Interviewer: The starting design is a 74-residue helical minibinder with this sequence: SNDEVDSTVFIVNVFKELADDKLDRKGDPKLRKWADKEIAKIEKLVKRIEKKPSEDDIEAIVNLMAKVLKRVSQ

Its target is 30S ribosomal protein S15 from Ostreococcus: MAEFQKSASDTGSSGVQIALLTKRIEGLTAHLIKNKKDYATQRGLKKLLGQRSRLQNYLKKRDFNEYSKVMSGLGLRMK

Structure prediction before any mutation:
């Protein structure tokens, strides 16, 4: 029964990381709209999208209520 | 040319999510109505390039995305 419980700050840290990745994704997307042949940056954007997806899945499994709050607060569709 | 179409479709999908996020945060119904019309034009052009690649259509998509992103980011 006394398993190591995740604290609110642990899931809040995942929320902060998702927010930071979202900000970076926004910047690269705006850049790629004007530079669509910048394939190196496009690869970087795909990596950031994957990183954010893995953190979203982690948070969803560990604390669905916090996951819902983070996704709603950032305007991201829940998956 | 198929690679360029695939890249354009990828960027459009990321752009639509970004634009929706910014529109939700602004909470401006008139801006959302305008942006939805522009995004519908983009979606029509995406369907067209998926059937038959066209550099003119790709440029139109890029210009529309830039226009919408600029407006929703103000």
């Amino acid at each position: 029964m006394a398993e190591f419980q995740k604290s609110a700050s642990d899931t809040g840290s995942s929320g902060v990381q998702i927010a930071l990745l979202t900000k970076r994704i926004e910047g690269l997307t705006a850049h790629l709209i004007k530079n669509k042949k910048d394939y190196a940056t496009q690869r970087g954007l795909k990596k950031l999208l994957g990183q954010r997806s893995r953190l979203q899945n982690y948070l969803k499994k560990r604390d669905f209520n916090e996951y819902s709050k983070v996704m709603s607060g950032l305007g991201l569709r829940m998956k | 040319s198929n690679d360029e179409v695939d890249s354009t479709v990828f960027i459009v999908n990321v752009f639509k999510e970004l634009a929706d996020d910014k529109l939700d945060r602004k909470g401006d119904p008139k801006l959302r109505k305008w942006a939805d019309k522009e995004i519908a034009k983009i979606e029509k052009l995406v369907k067209r390039i998926e059937k038959k690649p066209s550099e003119d259509d790709i440029e139109a998509i890029v210009n529309l995305m830039a226009k919408v992103l600029k407006r929703v980011s103000q």

How does the binder sit?

Designer: All structures and binding outcomes here are computed, not measured. The binder's first helix lies along the target's helices, with Phe10, Ile11, Val14, Phe15 and Leu18 facing them. Its third helix covers the target's Ala30, Ile33 and Lys36.

Interviewer: Binder Glu4, early in the first helix, forms a salt bridge with target Lys36. Would a mutant with lysine in place of Glu4 beat the starting design?

Designer: Probably not; it is predicted to fall far short. No reliable pose emerges, but a positive charge beside the target's Lys36 and Lys37 plausibly turns attraction into repulsion.

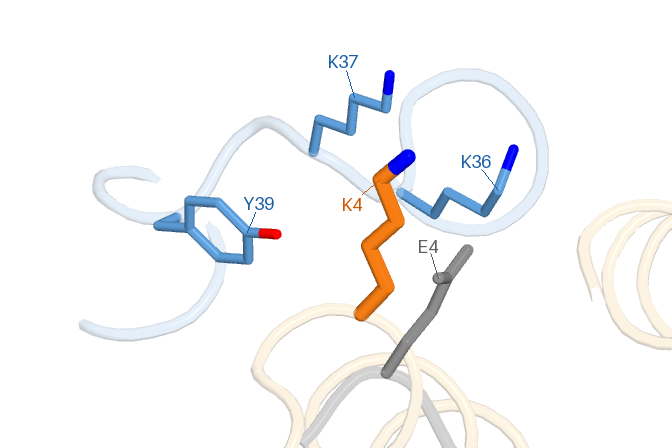
Lysine (orange) in place of Glu4 (gray), with target Lys36, Lys37 and Tyr39 in blue. The close-ups each come from a single predicted structure, whose polar contacts are dashed; a bond that most other predictions lack is treated as absent in the text.

Interviewer: Binder Leu18 rests against target Glu26 and Thr29. What comes of alanine in place of Leu18?

Designer: A reduction in predicted binding. Alanine keeps no lasting contact, probably because its methyl group cannot span the gap.

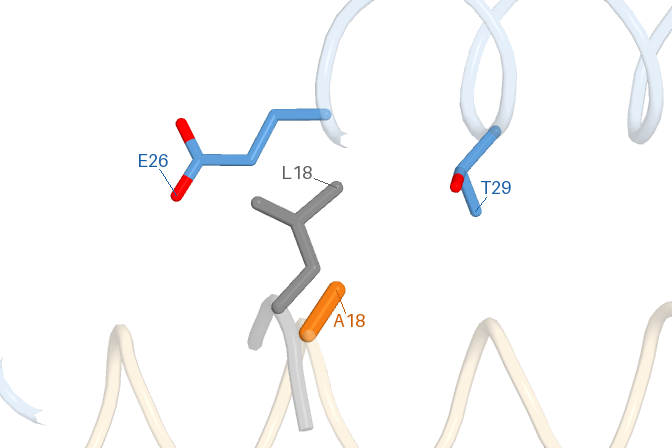
Alanine in place of Leu18, with target Glu26 and Thr29.

Interviewer: Next door, Glu17 grazes target Arg52. With aspartate in its place, does the binder hold on as well?

Designer: Yes, about as well, by prediction. Aspartate brushes target Lys79 instead, keeping the charge and trading one marginal contact for another.

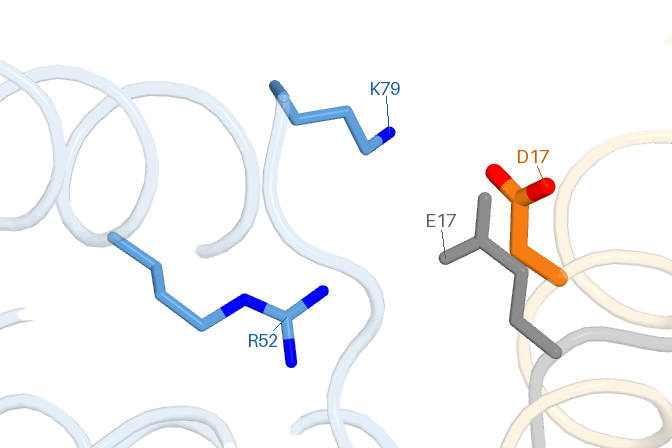
Aspartate in place of Glu17, with target Arg52 and Lys79.

Interviewer: Ser7, in the first helix, lies against target Tyr39 and hydrogen-bonds to Gln42. Would threonine in place of Ser7 bind better?

Designer: Probably not; it is expected to do far worse. Threonine touches Gln42 but loses the hydrogen bond and the Tyr39 contact. Its extra methyl may crowd a close-fitting spot.

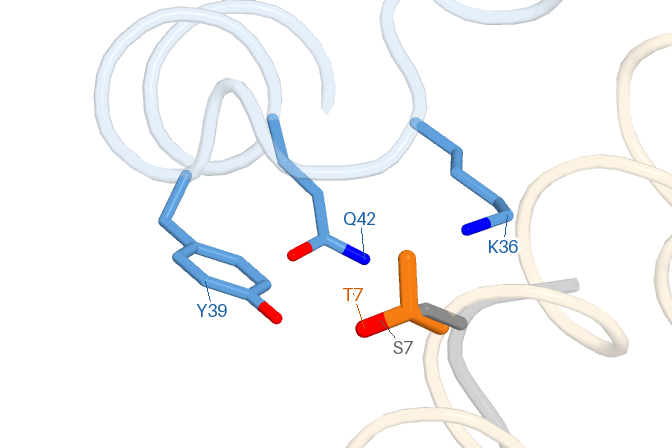
Threonine in place of Ser7, with target Lys36, Tyr39 and Gln42.

Interviewer: Binder Phe10 nestles among target Gln42, Leu45, Lys46 and Leu49. What is the outcome of tyrosine in place of Phe10?

Designer: A large predicted reduction, with no trustworthy pose. The added hydroxyl may be hard to accommodate in this version of the interface, but that is conjecture.

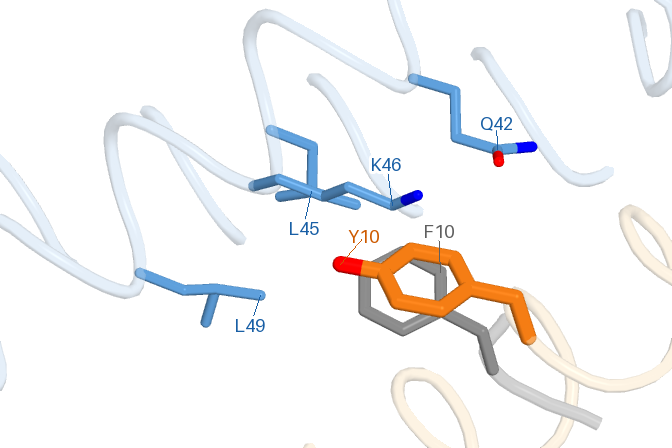
Tyrosine in place of Phe10, with target Gln42, Leu45, Lys46 and Leu49.

Interviewer: Ala66, in the third helix, only just reaches target Ile33. Does binding hold up with tryptophan in place of Ala66?

Designer: Yes, it is computed to be much the same. Tryptophan covers target Ala30, Ile33 and Lys34, but binder Phe15 comes off Ile33 and binder Val62 off target Lys36. Gains and losses may cancel.

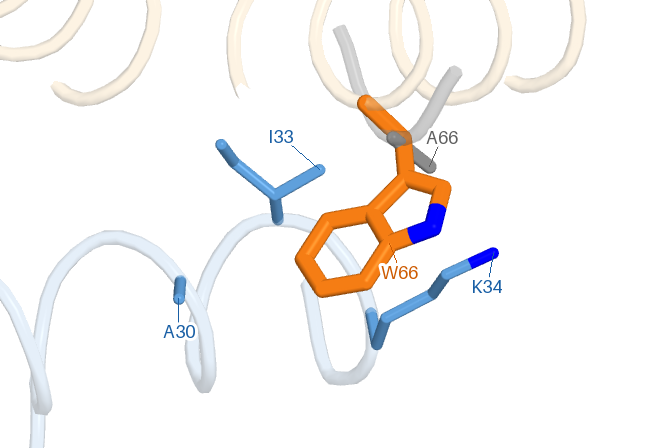
Tryptophan in place of Ala66, with target Ala30, Ile33 and Lys34.

Interviewer: In the baseline, still the starting design, Val62 sits against target Ile33 and Lys36. Would phenylalanine in place of Val62 beat it?

Designer: Most likely, yes, by a wide predicted margin, and this mutant becomes the baseline. The ring meets the same residues. It may fit them better, though the contacts alone don't explain the gain.

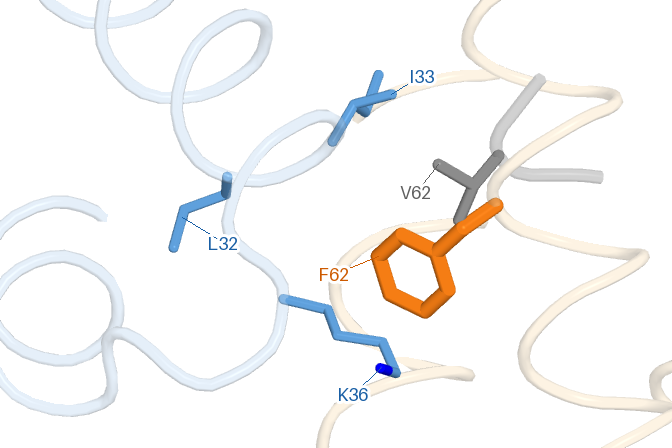
Phenylalanine in place of Val62, with target Leu32, Ile33 and Lys36.

Interviewer: Asp24, late in the first helix, makes a salt bridge with target Arg77. What does asparagine in place of Asp24 do?

Designer: It brings no meaningful shift in modelled binding, so aspartate stays. Asparagine has no steady partner, which suggests this bridge adds little overall.

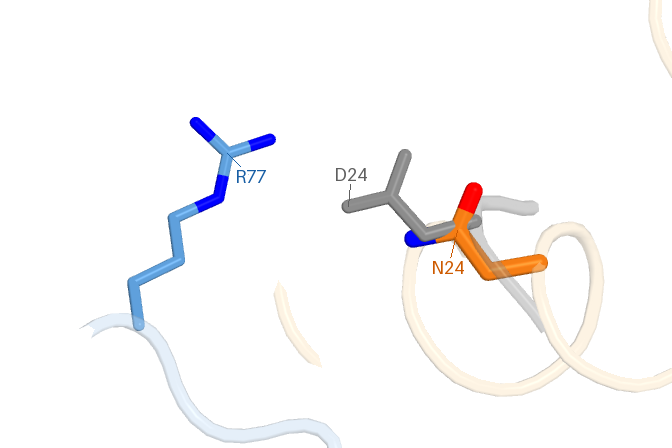
Asparagine in place of Asp24, with target Arg77.

Interviewer: With serine in place of Phe62, removing the ring from target Ile33 and Lys36, does the binder hold on as well?

Designer: Yes, about as well in the prediction. Serine hydrogen-bonds to Ile33's backbone. Binder Glu4, Ser7 and Ile11 gain packing against target Lys37, Tyr39 and Leu32 respectively, while binder Phe15 loses Ile33. These shifts may make up for the ring, so bulk seems not to be essential. The baseline keeps Phe62.

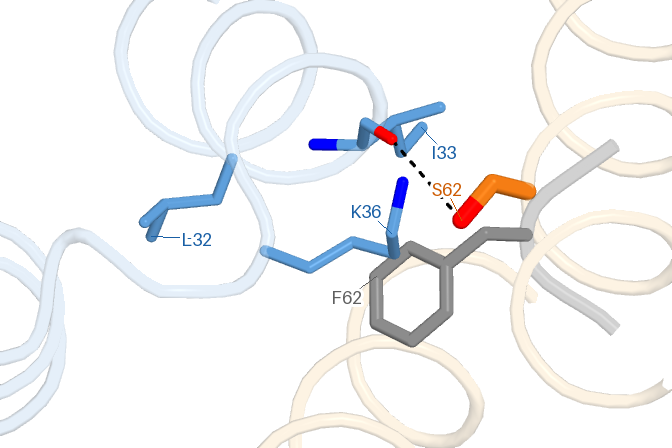
Serine in place of Phe62, with target Leu32, Ile33 and Lys36.

Interviewer: Val72, near the end of the third helix, has no stable contact with the target. Would isoleucine in its place beat the baseline?

Designer: Probably not; they are predicted to be even. Isoleucine also stays clear of the target, so its extra carbon presumably has nothing to offer.

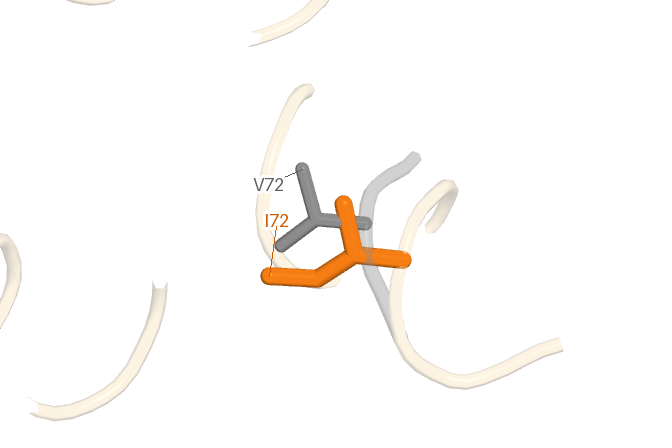
Isoleucine in place of Val72, with no target residue near enough to draw.

Interviewer: Glu59, on the same helix, forms a salt bridge with target Lys36. What follows from glutamine in place of Glu59?

Designer: No real change in computed binding. Glutamine only skims Lys36. An exposed bridge competes with water, which may be why losing it costs so little.

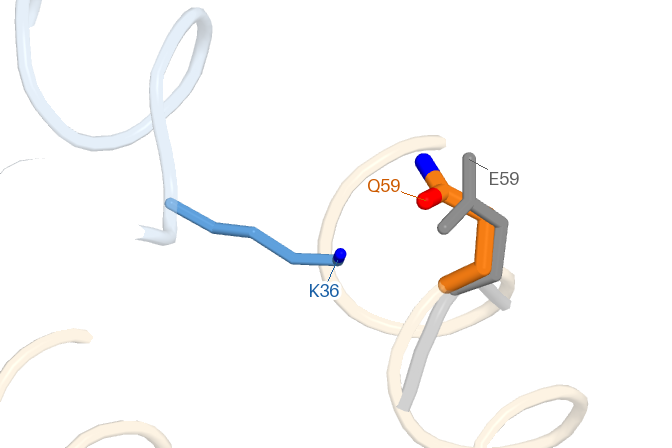
Glutamine in place of Glu59, with target Lys36.

Interviewer: Does binding hold up with leucine in place of Asp24, the residue paired with target Arg77?

Designer: Yes, and it is predicted to improve, so Leu24 joins Phe62 in the baseline. Leucine lies against Arg77, and binder Arg25 gains contact with target Gly75. Since asparagine makes no difference, the likely benefit is nonpolar packing along the arginine rather than removal of the charge.

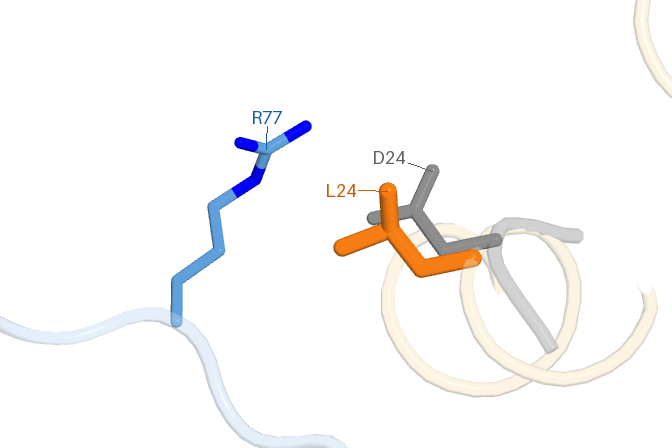
Leucine in place of Asp24, with target Arg77.

Interviewer: Binder Phe10 still touches target Gln42, Leu45, Lys46 and Leu49. What is the outcome of leucine in place of Phe10?

Designer: A large drop in predicted binding. Leucine keeps only Lys46 and Leu49. Farther off, binder Leu18 loses target Thr29, Asp20 its bridge to target Arg77, and Asp21 its contact with target Leu76. The smaller side chain may underfill the site and unseat the helix.

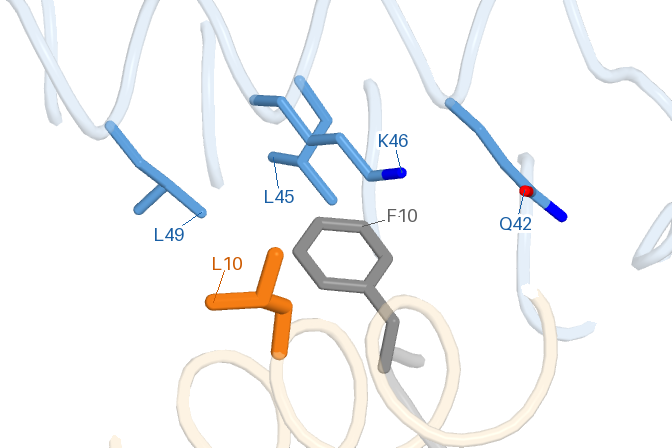
Leucine in place of Phe10, with target Gln42, Leu45, Lys46 and Leu49.

Interviewer: In this baseline, Glu4 merely brushes target Lys36, Lys37 and Tyr39. Would phenylalanine in place of Glu4 do better?

Designer: Probably not; the prediction has them level, and glutamate stays. The ring leans on both lysines. A negative charge seems dispensable here, so the earlier trouble with lysine more likely comes from adding a positive one.

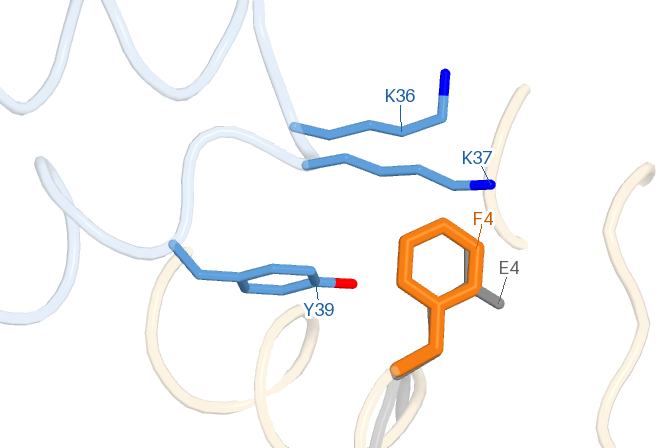
Phenylalanine in place of Glu4, with target Lys36, Lys37 and Tyr39.

Interviewer: With valine in place of Leu18, which contacts target Glu26 and Thr29, does the binder hold on as well?

Designer: Yes, and even better by prediction, so the edit is kept. Valine retains both contacts, unlike alanine, and binder Val14 now reaches target Leu45 and Leu49. A somewhat shorter side chain may let the helix settle closer, apparently outweighing the approach of binder Asp21 to the similarly charged Glu26.

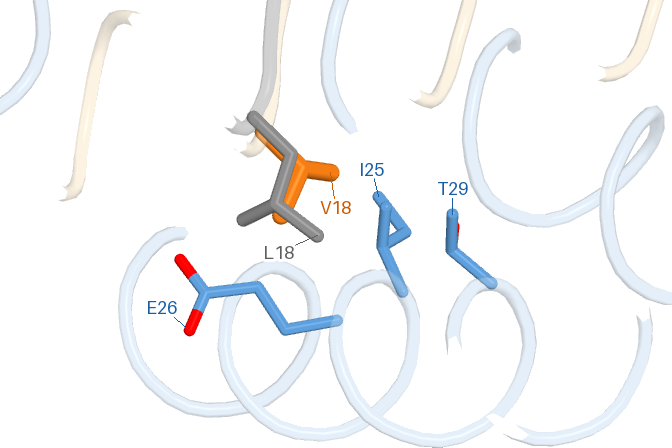
Valine in place of Leu18, with target Ile25, Glu26 and Thr29.

Interviewer: On this baseline, what comes of tyrosine in place of Phe10, again amid target Gln42, Leu45, Lys46 and Leu49?

Designer: No meaningful predicted shift, and phenylalanine stays. Tyrosine touches Gln42 and Lys46 but loses the leucines, so its contacts don't explain the tolerance. The same edit fares far worse in the starting design; perhaps the retained edits together make the interface more forgiving.

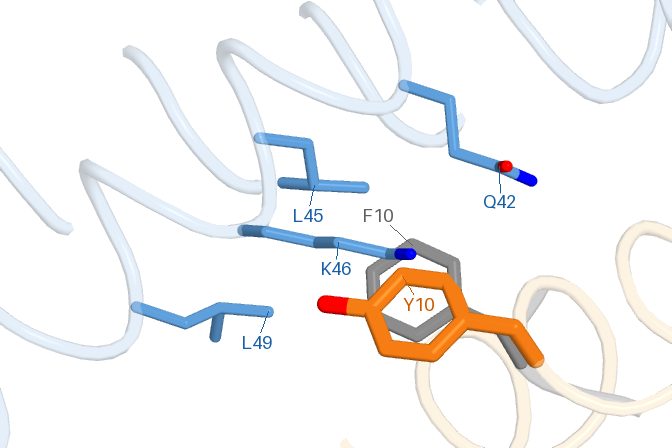
Tyrosine in place of Phe10, with target Gln42, Leu45, Lys46 and Leu49.

Interviewer: Which design ranks best overall?

Designer: The one with phenylalanine in place of Val62, leucine in place of Asp24 and valine in place of Leu18. It is predicted to bind far better than the start, with a confidently modelled interface. Its sequence is: SNDEVDSTVFIVNVFKEVADDKLLRKGDPKLRKWADKEIAKIEKLVKRIEKKPSEDDIEAIFNLMAKVLKRVSQ

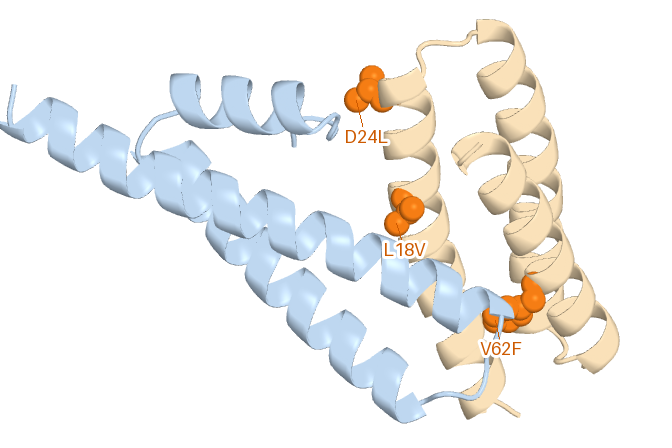
The final complex, with the target pale blue, the binder pale orange, and Val18, Leu24 and Phe62 as orange spheres.

Interviewer: So what does this target want from a binder?

Designer: Along the first helix, the predictions favor a small serine at 7, hydrogen-bonded to target Gln42, and phenylalanine at 10, sharing target Leu45 and Leu49 with binder Val14. They prefer a compact valine at 18 against target Glu26 and Thr29, and a nonpolar leucine at 24 against target Arg77.

Binder Phe15, Phe62 and Met65 gather around target Ile33, although serine at 62 does about as well. Salt bridges border this packing, including binder Lys22 and Arg25 with target Glu26 and binder Asp20 with target Arg77, but no edit isolates their worth.

The predictions argue against lysine at 4, threonine at 7, leucine at 10 and alanine at 18, while tyrosine at 10 is a risk that depends on the rest of the design. Extra bulk at 4, 66 or 72 brings no expected gain.